# Interface edits in a minibinder against a Knr4/Smi1-like protein

The binder covers a mixed surface on its target, a Knr4/Smi1-like domain-containing protein from Bacilli. In one part, a helix and the loop preceding it expose aromatic and aliphatic side chains among charged ones. The other part consists mainly of loops bearing acidic residues and accessible backbone.

Target sequence: MKKYADLSITCKTGVSPQDLVDAEQLLGVQLDSQYKALVQLVNAPEFGEWLFYPVKDKRNLRKTFDDIVRNTKIAREFGLPEAFVVIAEDGTGDFLCMMSGQPQVYYQNHEQDSAEVIANDLKAFIERVA

Starting binder, 82 residues: SRFYLRSKGRHYEVEVEEDMTKVFIAYKLFKRLERLNENLRRTRDRGKREKYRRSIRDAEAQLDALLRDEEVKRKVREVPPQ

Predicted structure:
């Protein structure tokens, strides 16, 4: 995962395993293993035009205010199934999501009700857009 | 948390609470517009520029509607340029 984390435009400090356990508990999901490895190396990475949400970091609550939990809970209020987590946005209202415990990356166009698989896993996604 | 944000040449102070509110959505739209305008300045591709312009118009309309909402008005106030 390190070579993929090194492709991030930004280099924010990675989160702890406990920060990830806390996020999983708050969302009721199992976060993907590649995602967890990535954010432990670099929090809130940027690849191409994609801005990943941070995992909340107790050492920097202000800079991790707009975190994965907050954004997922909002998405759930607008119809995202509870098995899904939003992980990134592109700044136009579109976002990426992943299903609990599954490796596929889904793309959600903000004007449509459906999402499509755009990568079989996070490494493949990063290779495509970075 | 308190943020200083800009839209259409005006400056705002936005207080966002922990609870999920219309104020957080307004905060997100301010940040989205900032990024869209930056992207528009950076790209020469005609197709991407037109996509960004449409996204800006849509986001501005949504933000304008939210800034008329009473809950949002209590947490967003226009301030002098900093």
């Amino acid at each position: 995962m390190k070579k993929y984390a090194d492709l991030s435009i930004t280099c924010k400090t990675g989160v702890s395993p406990q920060d990830l356990v806390d996020a999983e508990q708050l969302l009721g999901v199992q976060l993907d293993s590649q995602y967890k490895a990535l954010v432990q190396l670099v929090n809130a990475p940027e690849f191409g035009e994609w801005l990943f949400y941070p995992v909340k970091d107790k050492r920097n609550l202000r800079k991790t205010f707009d975190d994965i939990v907050r954004n997922t809970k909002i998405a759930r209020e607008f119809g995202l199934p509870e098995a899904f987590v939003v992980i990134a946005e592109d700044g136009t209202g579109d976002f990426l999501c992943m299903m609990s415990g599954q490796p596929q990356v889904y793309y959600q166009n903000h004007e449509q009700d459906s999402a499509e698989v755009i990568a079989n896993d996070l490494k493949a996604f990063i290779e495509r857009v970075a | 948390s308190r943020f200083y944000l800009r839209s259409k040449g005006r400056h705002y102070e936005v207080e966002v609470e922990e609870d999920m509110t219309k104020v957080f959505i307004a905060y997100k739209l301010f940040k989205r517009l900032e990024r869209l305008n930056e992207n528009l300045r950076r790209t020469r591709d005609r197709g991407k520029r037109e996509k960004y312009r449409r996204s800006i118009r849509d986001a501005e309309a949504q933000l304008d509607a939210l800034l008329r909402d009473e809950e949002v008005k209590r947490k967003v106030r226009e301030v002098p340029p900093q």

All structures and effects described here come from computation rather than experiment. Binder helix 1 runs across target F65, R70, I74 and F78 and on to the target's D90–D94 loop, which helix 2 also approaches. Each mutant is built on and compared with the incumbent, the best design so far, and its edit is carried forward only if it ranks higher.

1. F24V edits helix 1, where the phenylalanine lies against target F65, D66, R70 and I74. The mutant ranks lower. Valine retains only R70, and binder S1 and K28 also lose packing contacts. The small side chain probably cannot span the patch that the ring covers.

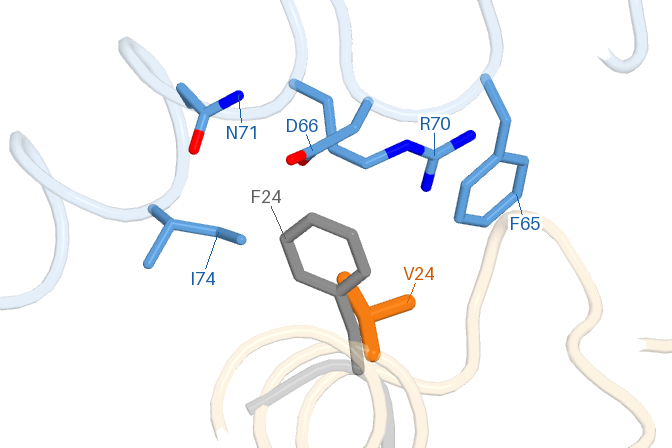
F24V with target F65, D66, R70, N71 and I74; the old side chain is gray, the new one orange and the target residues blue. Dashes in these pictures mark polar contacts in a single prediction; only those that persist from model to model count as bonds in the text.

2. R32Q replaces a helix 1 arginine that rests on target G93. The edit is predicted to be neutral. Glutamine contacts target G91 and hydrogen-bonds to the T92 backbone, a bond that binder S55 also gains. Another long polar side chain can apparently serve this loop.

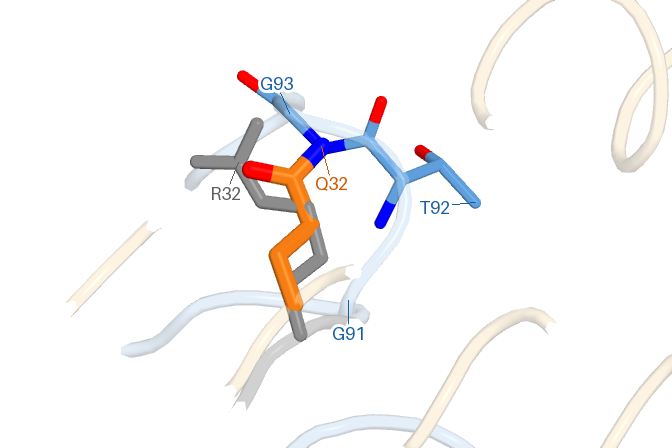
R32Q beside target G91, T92 and G93.

3. E18D shortens a binder loop residue that grazes target R70. The ranking is essentially unchanged. Aspartate forms a salt bridge with R70, perhaps too exposed to water to add much.

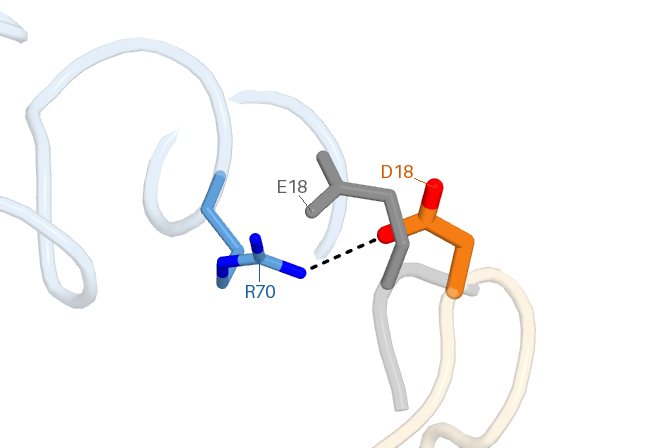
E18D with target R70.

4. R2K exchanges basic residues in strand 1, where the arginine has marginal contact with target R62. Predicted binding stays about the same. The lysine hydrogen-bonds to R62 through its backbone, and the charge is conserved.

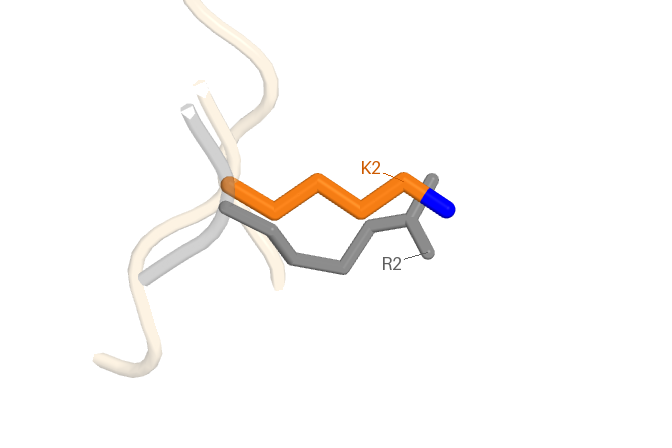
R2K, with no target residue close enough to be drawn.

5. R35E reverses the charge of a helix 1 residue that leans on target L51. The edit is predicted to be strongly deleterious. The binder can no longer be placed reliably, so its contacts are unknown. Repulsion from nearby target E49, E89 and D90 is a plausible cause.

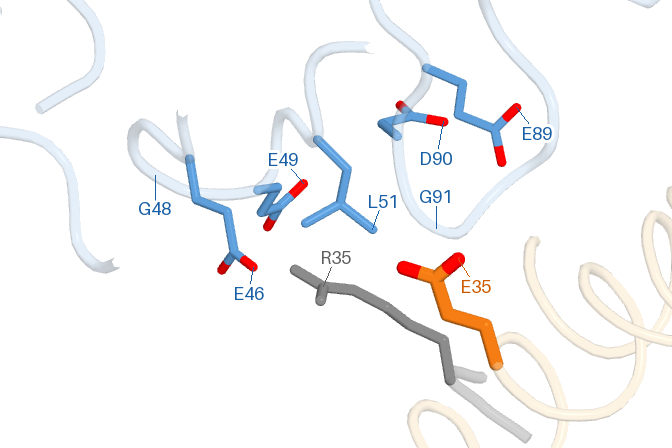
R35E among target E46, E49, L51, E89 and D90.

6. S55R edits helix 2, where the serine touches target T92. The mutant ranks far higher and becomes the incumbent. Arginine forms salt bridges with target D94 and E111 and hydrogen-bonds to N109 and to both the side chain and backbone of T92. Binder R35 also shifts from target L51 to G91 and the D90 backbone. The gain probably comes from a long cation reaching acidic and polar groups that serine cannot.

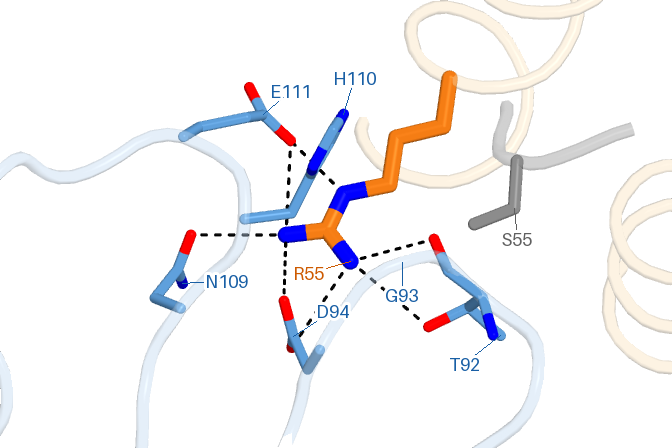
S55R with target T92, D94, N109, H110 and E111.

7. L36F enlarges a helix 1 residue seated against target T92. Predicted binding is much weaker. No dependable model of the complex emerges, though the rigid ring may be too bulky to sit against this loop.

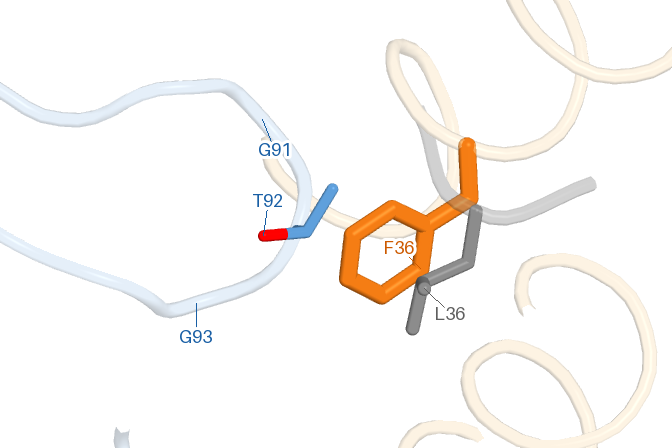
L36F next to target G91, T92 and G93.

8. S1L alters the binder's first residue, which contacts target F65. The mutant ranks level with the incumbent. Leucine keeps F65 and adds target R62, but a chain end may be too mobile to profit from extra packing.

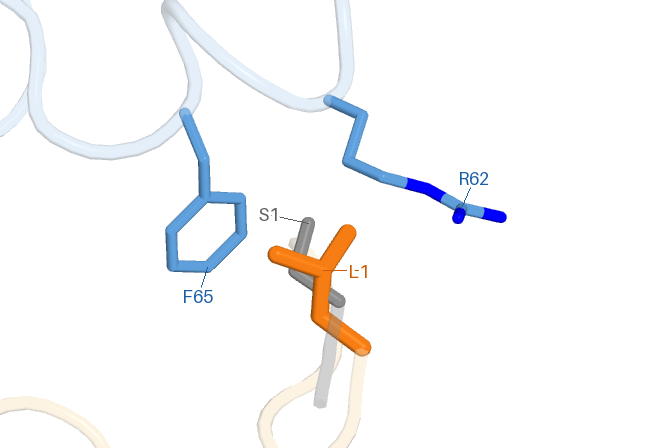
S1L with target R62 and F65.

9. S7Y places an aromatic ring at a strand 1 position with no persistent target contact. The edit is predicted to be beneficial and is carried forward with S55R. Tyrosine makes no persistent contact either, so the interface contacts do not explain the gain.

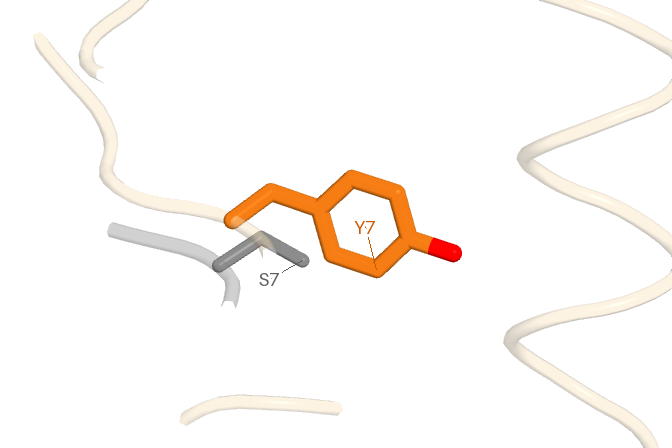
S7Y, with no target residue within drawing range.

10. F3H replaces a strand 1 phenylalanine that only brushes target F65 in the incumbent. The predicted effect is neutral. Histidine and binder Y27 settle against F65, and binder E18 pairs with target K56. Lost contacts from binder S1, T21 and K28 may offset these additions.

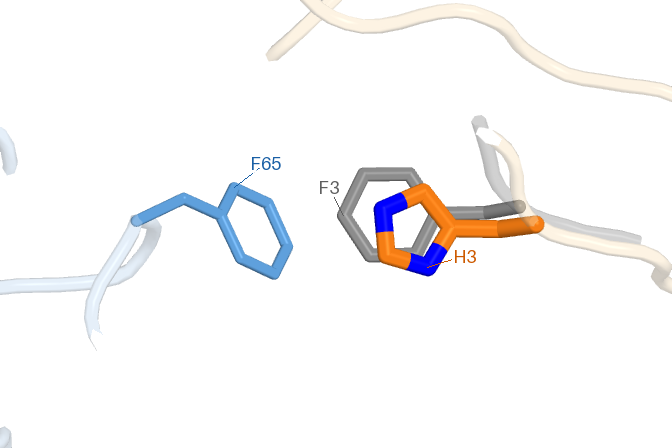
F3H beside target F65.

11. E17H edits a binder loop residue at the fringe of target F65 and R70. The ranking hardly moves. Histidine remains just as peripheral, which suggests that neither side chain contributes much.

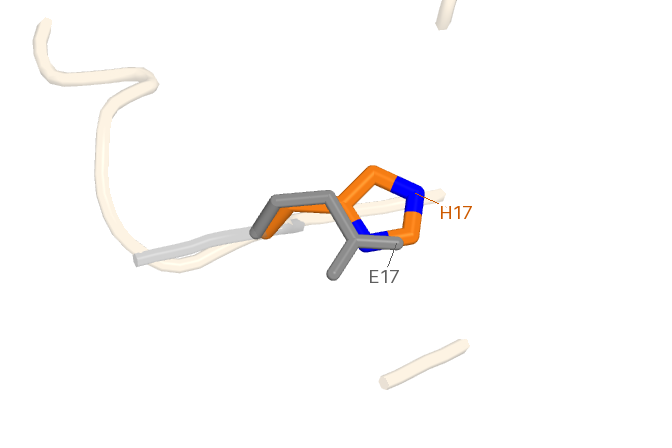
E17H, with no target residue near enough to appear.

12. M20G removes the side chain of a binder loop residue that has no lasting contact with the target. Predicted binding is stronger, and the edit joins S55R and S7Y in the incumbent. The backbones of binder E17, D19 and G20 now hydrogen-bond to target R70, while binder E18 moves its salt bridge from R70 to target K56. Glycine's conformational freedom probably lets the loop turn its carbonyls toward the arginine.

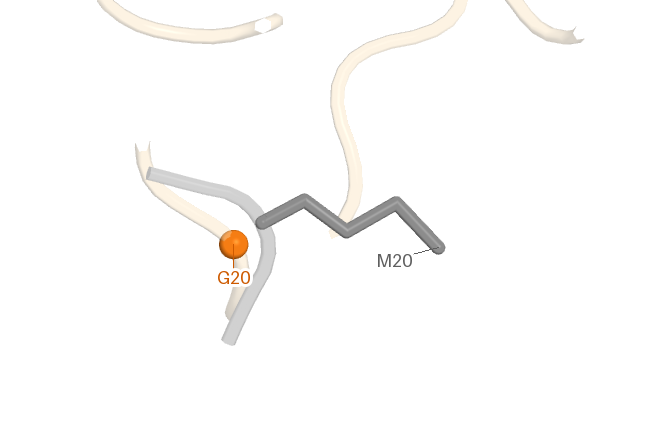
M20G, with no target residue close enough to be shown.

13. Y27W enlarges a helix 1 aromatic that abuts target F65. The mutant ranks about the same. Tryptophan also reaches target D66, while binder K28 loses its packing there and gains a hydrogen bond to target N71. The exchange appears roughly even.

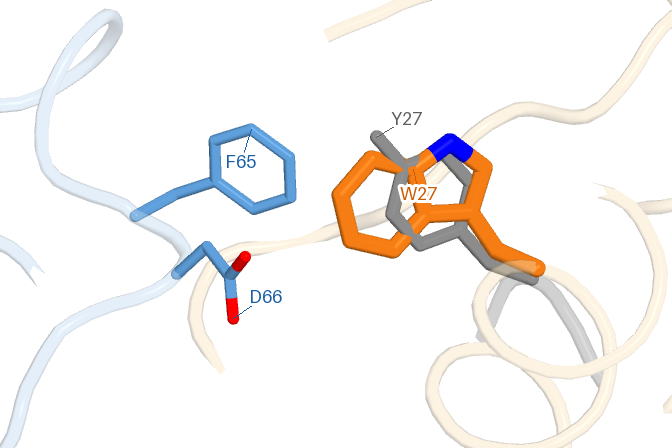
Y27W with target F65 and D66.

14. F24I replaces the helix 1 ring that now covers target F65, D66, R70, N71 and I74. The edit is predicted to be deleterious. Isoleucine keeps only F65 and R70. Binder E17, D19 and G20 lose their backbone bonds to R70, although E18 gains one. As with valine, a branched aliphatic side chain seems to lack the necessary breadth.

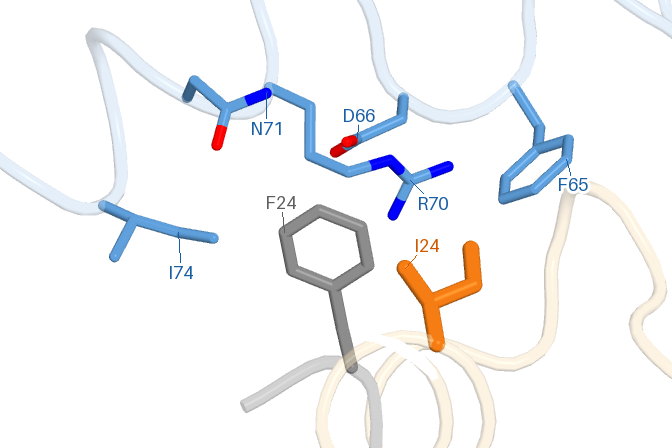
F24I among target F65, D66, R70, N71 and I74.

15. R32T shortens the helix 1 arginine, which now lies along target T92 and G93. The mutant ranks far lower. Threonine holds T92 but loses G93, and the binder loop's bonds to target R70 rearrange. Since glutamine is tolerated in the starting design, insufficient reach is a likelier cause than lost charge.

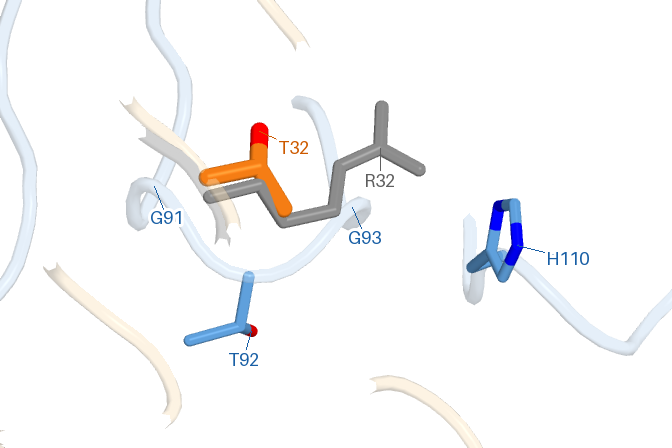
R32T with target G91, T92, G93 and H110.

16. R55H edits the helix 2 arginine that engages target T92, D94, N109, H110 and E111. Predicted binding is far weaker. Histidine still touches H110 and hydrogen-bonds to E111 and the T92 backbone, but the salt bridges and the bond to N109 disappear. Like serine, it probably lacks both the length and the charge for this site.

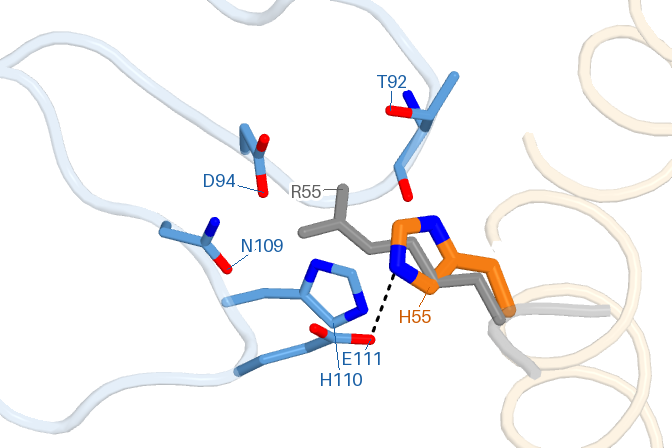
R55H with target T92, D94, N109, H110 and E111.

17. R54L replaces the neighboring helix 2 arginine, which forms a salt bridge with target E111. The edit is predicted to be neutral. Leucine has no stable target contact, and binder R55 loses its bond to target N109 and its packing against E111. However, binder D58 no longer sits close to the like-charged E111, which may compensate.

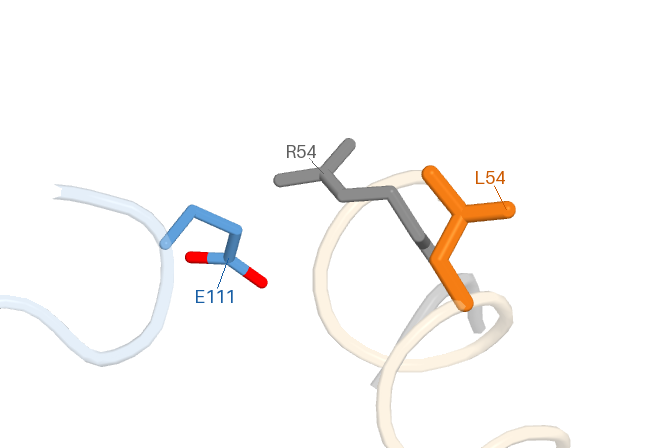
R54L beside target E111.

18. E18A truncates the binder loop glutamate paired with target K56. Predicted binding changes little. Alanine merely skims target R70, and binder T21 loses contact with target I74. The K56 salt bridge appears dispensable.

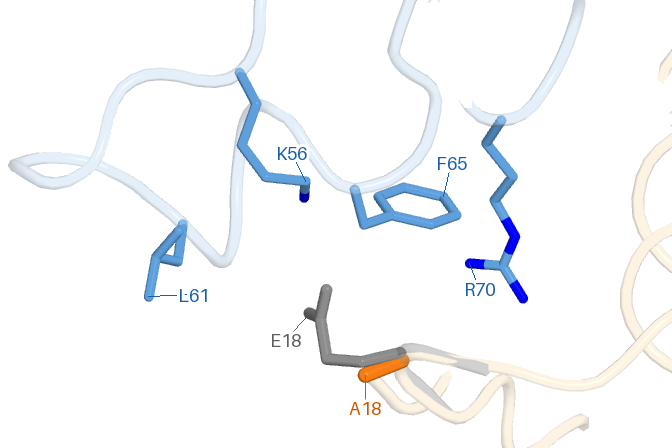
E18A with target K56, L61, F65 and R70.

19. R32L substitutes a hydrophobic residue for the helix 1 arginine over target T92 and G93. The mutant ranks much lower. Like threonine, leucine retains only T92, and the binder loop again rearranges around target R70. The position seems to need both length and a polar tip.

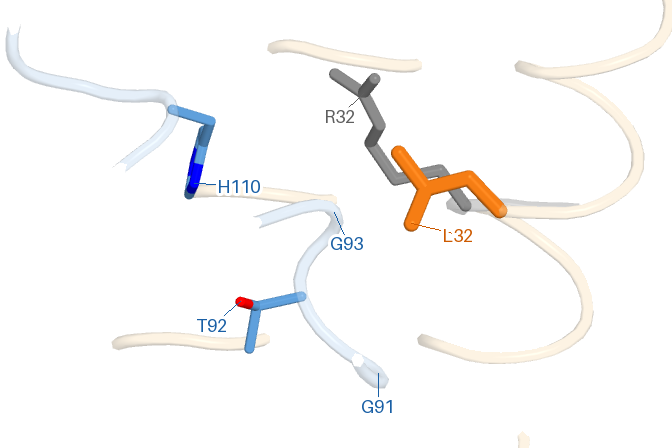
R32L next to target G91, T92, G93 and H110.

The best design overall is S7Y/M20G/S55R, which ranks far above the start and has a confidently predicted interface.

Final sequence: SRFYLRYKGRHYEVEVEEDGTKVFIAYKLFKRLERLNENLRRTRDRGKREKYRRRIRDAEAQLDALLRDEEVKRKVREVPPQ

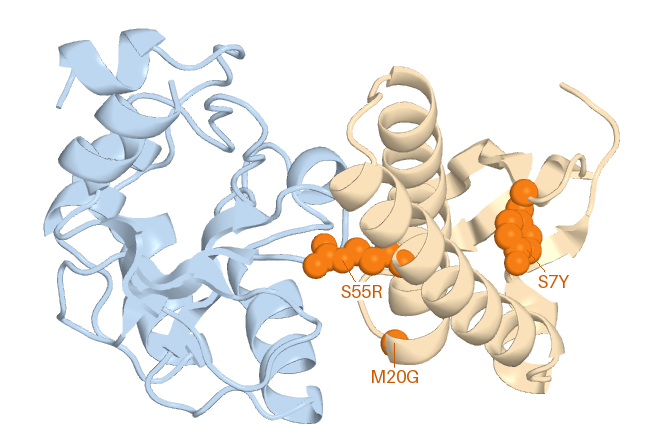
The final complex, with the target pale blue, the binder pale orange and the side chains that differ from the start as orange spheres.

Against this target, the predictions favor a binder anchored by F24 and R55. Position 24 is best served by a broad aromatic ring across target F65, R70 and I74, and position 55 by an arginine that reaches target D94 and E111 while hydrogen-bonding to T92. Along the target's D90–D94 loop, the preferred binder residues are arginine at 35, leucine at 36 and a long polar side chain at 32, although glutamine there is tested only in the starting design. Glycine is favored at binder position 20, apparently because it lets the loop backbone engage target R70, and tyrosine at 7 for reasons the contacts do not reveal.

The predictions disfavor smaller branched residues at binder positions 24 and 32, negative charge at 35, a bulky ring at 36 and shorter, largely uncharged residues at 55. The edits tried at positions 1, 2, 3, 17, 18, 27 and 54 leave predicted binding about the same, even when a salt bridge is made or broken.